User: Here are the two sequences.

Target, a bacterial toxin: MYEWDEDKEARNRAKHRIGFSSVWQFEWDTAVYERDDRYDYGEERFRAFGYIGERPFCLVYTPRGENLRIISLRPMHEKEARRYGISKR

Starting design, a 64-residue minibinder: MTKKEIQLERLSRLEAVPDKSAKLKEMIAKARRAIEEMSEGDKDAVIRAHGMLLNAEHQAELEQ

A model of the two together, with the target as the first chain:
């Protein structure tokens, strides 16, 4: 299952205008992956850059046994799109 | 059981679902390839397969 903190989901939806449930349409098969080590003091965090529909998104998550915990989901910034070679299609 | 073995068992259950849409059949086929090709030490491949399996399972649930 996907899991998430409901307050974090609500803040993400307010800030980025997308809910975590959009992860069910995230294209894992073509995503670009990296570890997110900017601020992680308690657990490993990872980023996946991939499509939902025709738009590229940044998904921050952490594995939790058979679950994936969703931490944030947002459209990719232009700098990120250039860095990882993934753009609106 | 290994992560791969657990995920292959879950995938086999999806493959047995009757009357699957073309979309679900493609999702299952892609997930099977990803699971079969993954190495337990390749974290990106493991996560890719895991996310693909989760999304296929959800799609099957929506169709049932």

Where do they meet?

Advisor: The site spans the target's helical V23, W24 and Q25, strand residues Y33, E34, R35, F46, Y61, P63 and L68, and loop residues M1, Y2, F26, W28, D29, G65 and E66. The binder mainly presents its third helix, which includes positions 43 to 58. All structures and rankings here are computed, and none has been checked by experiment.

Each round edits the binder and is compared with the running best, initially the starting design. Edits carry forward only if the round ranks better.

User: What do K43R, L54Q and N55S do together?

Advisor: Binder K43 forms a salt bridge with target E44, and L54 rests against target M1, Y2 and L68. N55 nestles against target Y2 and W24, hydrogen bonding to Y2 and the backbone of V23, W24 and F26. The trio ranks worse. R43 loses the bridge and nears the positive target R35, Q54 keeps only M1, and S55 loses the hydrogen bonds. Any of these could contribute.

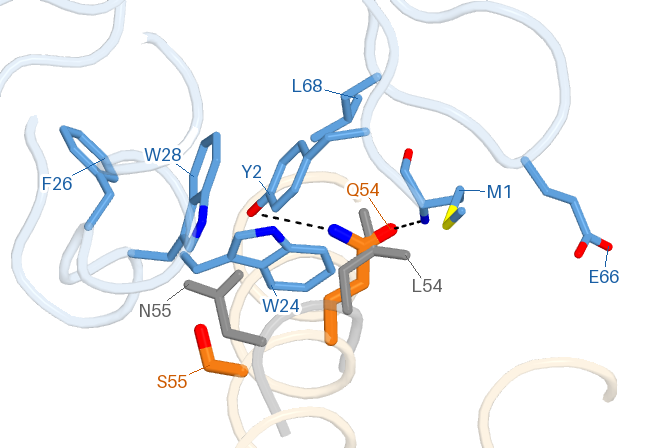
N55S and L54Q near target M1, Y2 and W24, with old side chains gray, new ones orange and target residues blue. Here and below, any dashes link polar atoms that lie close in one sampled model; some don't hold up in repeat predictions, and the text doesn't count them.

User: And N55Y alone?

Advisor: This replaces the amide that bonds to target Y2 and the nearby backbone. It ranks far worse. Tyrosine only grazes target W24, F26 and E27. Asparagine can both donate and accept hydrogen bonds at short reach, an arrangement the ring apparently cannot reproduce.

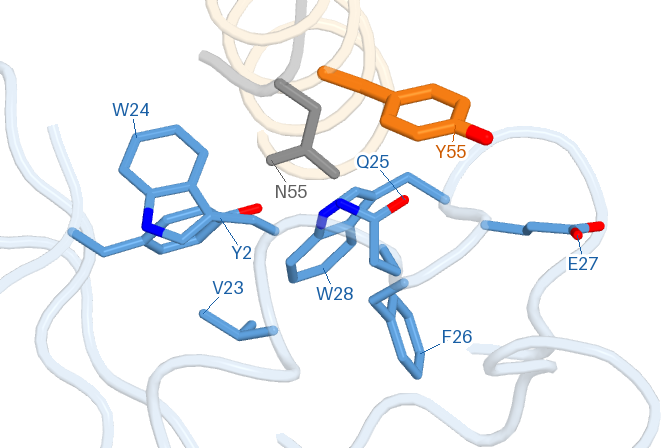
N55Y beside target Y2, V23, W24 and F26.

User: What about R48A?

Advisor: R48 lies against target D29 and Y33. The ranking stays about level. Alanine still touches Y33, suggesting that arginine's extra reach adds little.

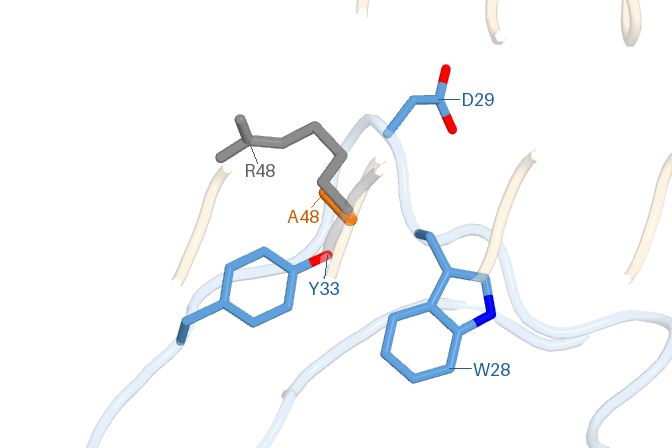
R48A with target W28, D29 and Y33.

User: How does L54K fare?

Advisor: Leucine offers a nonpolar surface to target M1, Y2 and L68. The lysine version ranks worse, despite keeping those neighbors and hydrogen bonding to the backbone of target M1 and E66. A charge may be costly on this largely hydrophobic patch.

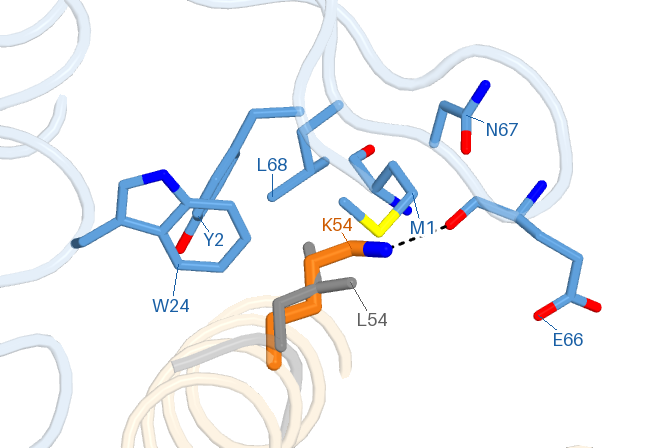
L54K among target M1, Y2, E66 and L68.

User: Suppose R10N, R48H and H58M come together.

Advisor: R10, in the first helix, brushes target E66, while R48 meets target D29 and Y33, and H58 meets W24. The result ranks far worse. N10 has no lasting contact, M58 stays on W24, and H48 trades D29 for W28 and a hydrogen bond to Y61. Binder K43 also approaches target R35, a possible repulsion, but no single cause is isolated.

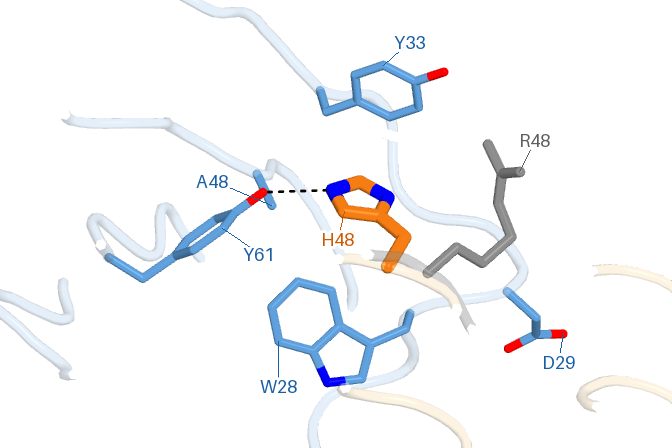
R48H near target W28, D29, Y33 and Y61.

User: What happens with D44H?

Advisor: Binder D44 touches target Y33. This round ranks better, so D44H enters the running best. Histidine keeps Y33 and adds target E34 and F46. Its ring probably suits the aromatic surface, and removing a negative charge near E34 may help.

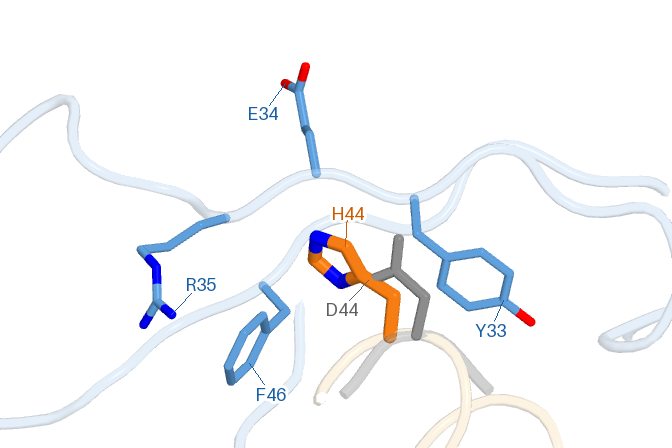
D44H with target Y33, E34 and F46.

User: Next, R48H with L54F?

Advisor: R48 now contacts target W28, D29 and Y33, and L54 covers M1, Y2 and L68. The pair ranks far worse. F54 keeps leucine's partners, while H48 leaves D29 and bonds to the W28 backbone. Binder H50 loses target N67 and L68. R48H has now appeared in two large drops, which casts suspicion on it without proof.

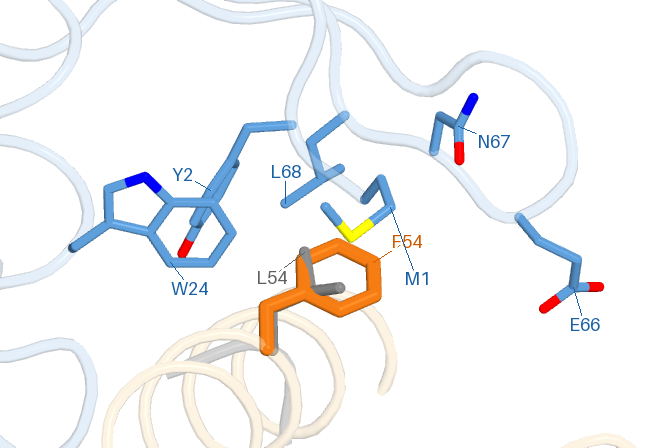
L54F beside target M1, Y2 and L68.

User: And E26R with K43V?

Advisor: Binder E26, in the second helix, has no steady target contact. K43 touches target F46 and makes its salt bridge to E44. The design ranks better, and both edits are kept. R26 also stays off the target, while V43 retains only F46. A small nonpolar group may suit a spot near the positive R35, though the charge change at 26 could also matter.

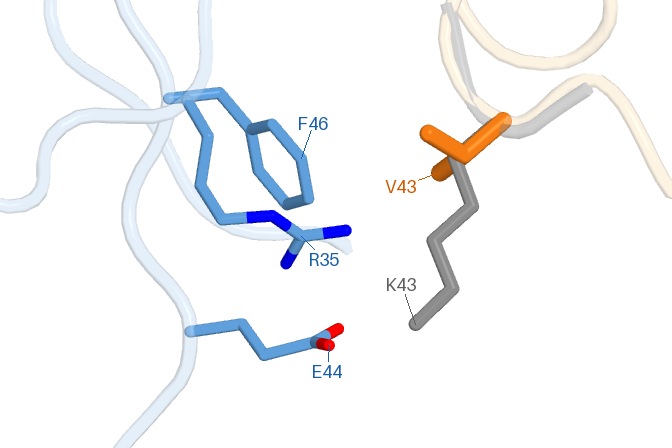
K43V near target R35, E44 and F46.

User: What about R48M plus N55Y?

Advisor: R48 rests on target W28, D29 and Y33, and N55 holds its hydrogen bonds around Y2 and W24. This ranks far worse. The prediction cannot place the binder reliably, so there are no new contacts to interpret. N55Y's earlier result makes it the likelier cause.

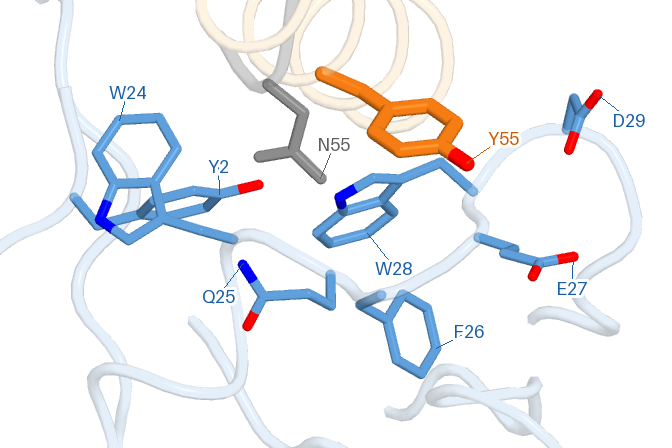
N55Y with target Y2, W24 and F26.

User: How do I47F and L54Y do?

Advisor: I47 sits among target W28, F46, Y61 and P63, and L54 against M1, Y2 and L68. Together the edits rank worse. F47 swaps W28 for L68, and Y54 keeps leucine's partners while bonding to the M1 and E66 backbone. Binder V43 and H50 lose contacts, so the rings may be nudging the helix out of place.

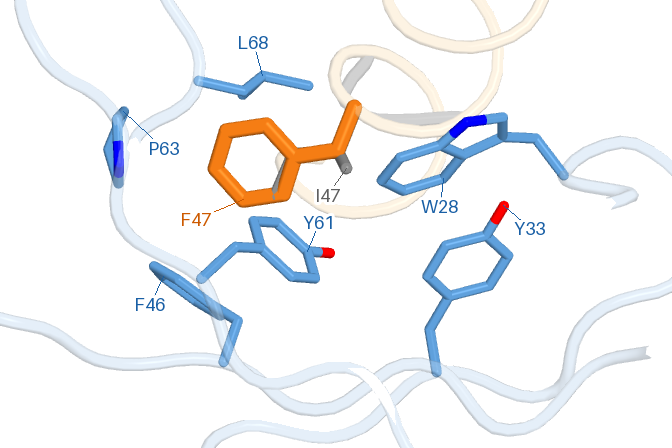
I47F among target W28, F46, Y61 and P63.

User: What comes of Q7M, H50K and L54F?

Advisor: Q7 has no regular partner. H50 touches target E66, N67 and L68 and bonds to the E66 backbone, while L54 lies on M1, Y2 and L68. The combination ranks better, and all three join the running best. M7 stays off the target, K50 keeps only L68, and F54 retains leucine's partners. Binder I47 gains L68, and R48 exchanges W28 for a bond to the D29 backbone. The helix may sit more comfortably, but the credit cannot be divided.

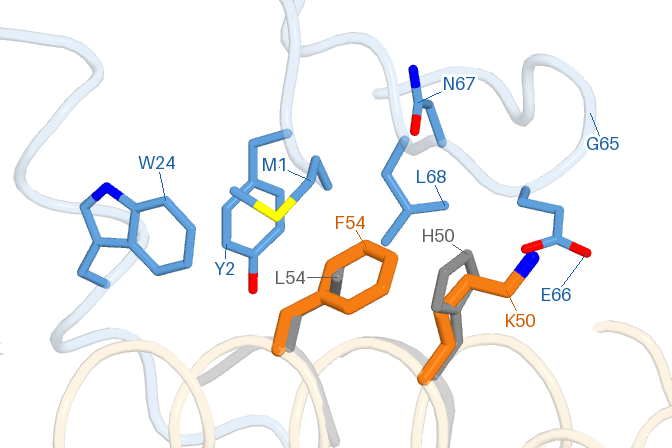
L54F and H50K near target M1, Y2, E66 and L68.

User: And M52H with H58M?

Advisor: M52 leans on target W28 and D29, and H58 on W24. These edits rank worse. Both replacements keep their partners, and H52 gains a bond to the D29 backbone as binder R48 loses its own. The contacts do not clearly explain the drop.

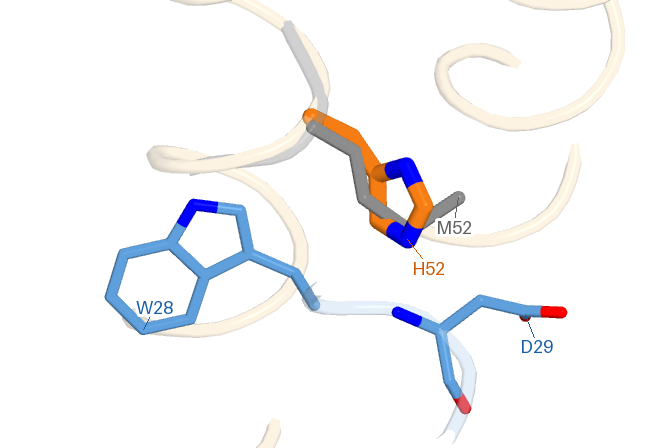
M52H beside target W28 and D29.

User: Does I47M change anything?

Advisor: I47 now touches target W28, Y61 and L68. The ranking is essentially unchanged, so isoleucine stays. Methionine meets Y61 and P63, and its flexible chain probably finds comparable nonpolar contact.

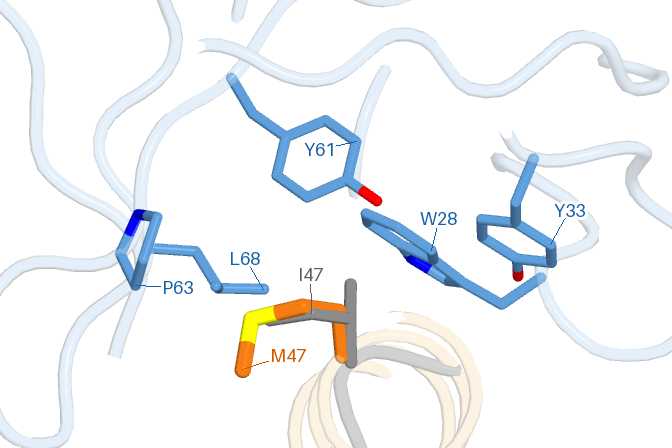
I47M with target W28, Y61, P63 and L68.

User: What about R10E and K50T?

Advisor: R10 has no steady contact at this point, and K50 touches target L68. The pair ranks about the same. E10 stays clear of the target and T50 keeps L68, so neither positive charge seems essential.

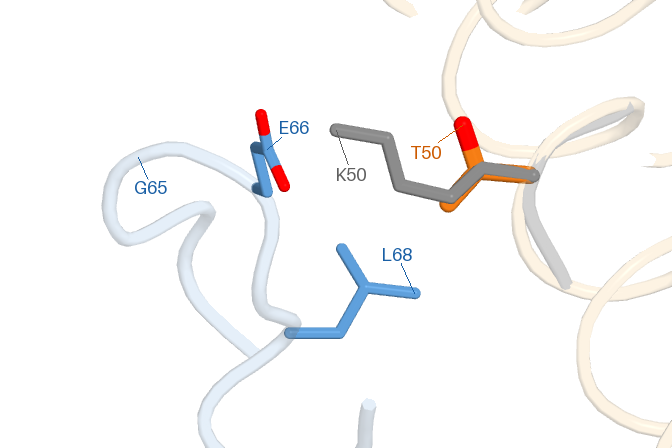
K50T near target G65, E66 and L68.

User: How about R48M with N55L?

Advisor: R48 touches target D29 and Y33 and bonds to the D29 backbone, and N55 has its usual bonds around Y2 and W24. The design ranks far worse. M48 lies on W28, D29 and Y33, and L55 on W24 and W28, both without hydrogen bonds. Leucine is close to asparagine in size, so the missing polar groups are a plausible cause, though R48M may contribute.

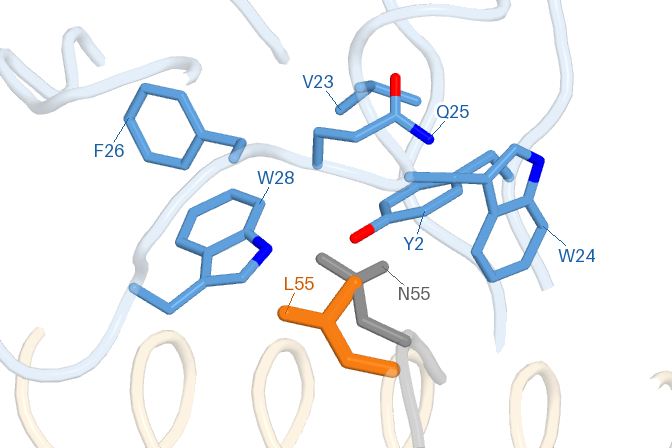
N55L among target Y2, W24, F26 and W28.

User: And N55D by itself?

Advisor: The amide bonding to target Y2 and the V23, W24 and F26 backbone becomes a similarly shaped carboxylate. It ranks worse. D55 makes only glancing contact with those residues and W28. Charged aspartate cannot donate hydrogen bonds to backbone carbonyls, which probably explains why shape alone falls short.

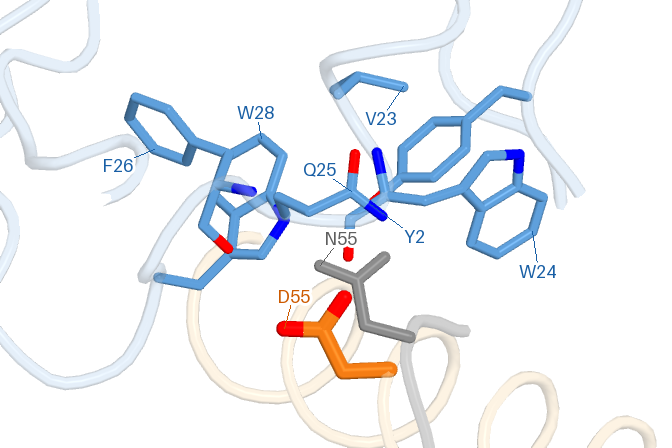
N55D beside target Y2, V23, W24 and F26.

User: What do R48Y and K50F do?

Advisor: R48 has its contacts with target D29 and Y33, and K50 with L68. This pairing ranks far worse. Y48 touches W28 and D29 but loses Y33 and the backbone bond, and F50 moves from L68 to E66. As with histidine, a ring at 48 may fit poorly, although two edits leave room for doubt.

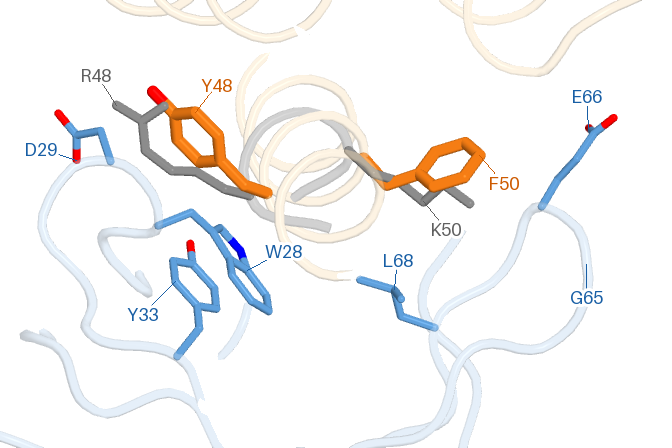
R48Y and K50F with target W28, D29, Y33, E66 and L68.

User: And K50F with F54L?

Advisor: K50 touches target L68, which F54 also covers along with M1 and Y2. The ranking hardly moves, and neither edit is kept. F50 reaches E66 and L68, while L54 holds M1 and Y2. Phenylalanine is tolerated at 50 in this setting, which points toward R48Y in the previous round.

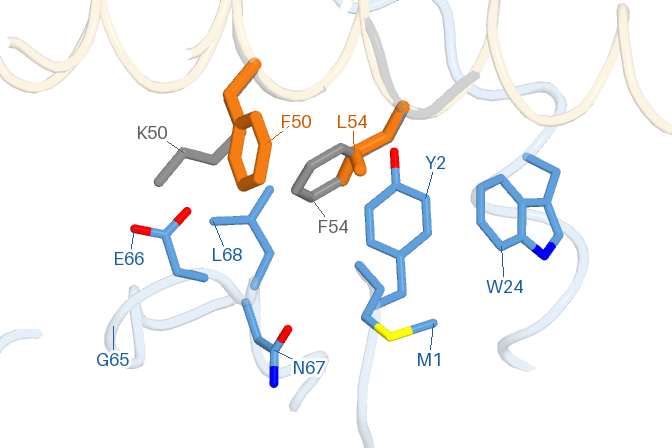
F54L and K50F near target M1, Y2, E66 and L68.

User: What about I47T and M52Q?

Advisor: I47 meets target W28, Y61 and L68, and M52 meets W28 and D29. The result ranks about level with the running best. Both replacements keep those partners, and Q52 bonds to the W28 and D29 backbone. Binder K23 gains a bond to target Q25, while R48 loses its D29 backbone bond and K50 loses L68. Gains and losses may cancel.

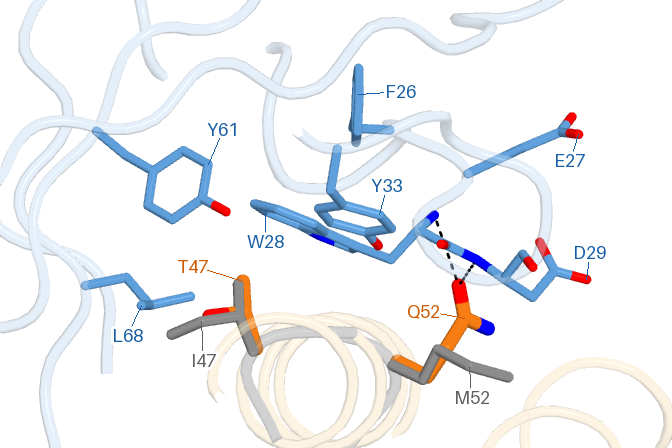
I47T and M52Q with target W28, D29, Y61 and L68.

User: Which design is best overall?

Advisor: The one carrying Q7M, E26R, K43V, D44H, H50K and L54F. It ranks far better than the start, with a confidently predicted interface.

Its sequence: MTKKEIMLERLSRLEAVPDKSAKLKRMIAKARRAIEEMSEGDVHAVIRAKGMLFNAEHQAELEQ

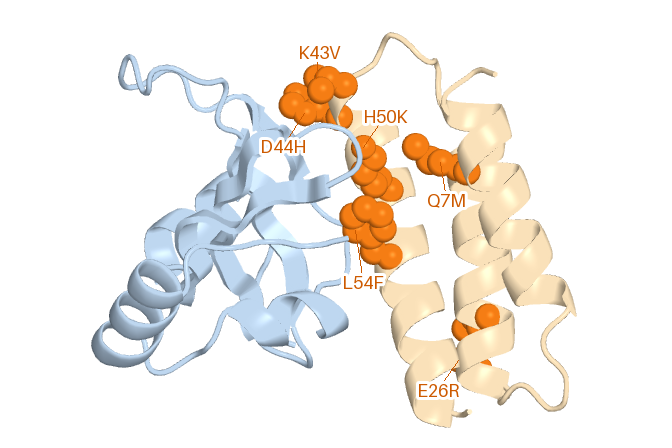
The whole final complex, with the target pale blue, the binder pale orange and side chains that differ from the start as orange spheres.

User: So what does this target want from a binder?

Advisor: Above all, the predictions favor asparagine at binder position 55, hydrogen bonding to target Y2 and the backbone of V23, W24 and F26. Every design replacing it ranks worse. Around it, the best design has the G51 backbone bonding to target Y2, and H58 against W24.

They also favor a nonpolar leucine or phenylalanine at 54 for the patch around target M1 and Y2, and histidine at 44 against Y33, E34 and F46, the only edit that improves the ranking alone. Valine at 43 suits target F46, though its benefit is not isolated.

Other positions look more forgiving. Position 47 accepts isoleucine or methionine against target Y61. Alongside other edits, 47 also tolerates threonine, 50 takes lysine, threonine or phenylalanine, and 52 takes glutamine in place of methionine. Position 48 works with arginine or alanine.

The predictions argue against replacing N55 or putting a charge at 54. Less certainly, since those edits come in combinations, they disfavor polar groups at 54, rings at 47 or 48, and methionine at 58. New hydrogen bonds appear in several lower-ranked designs, so adding one is no substitute for preserving the fit around N55.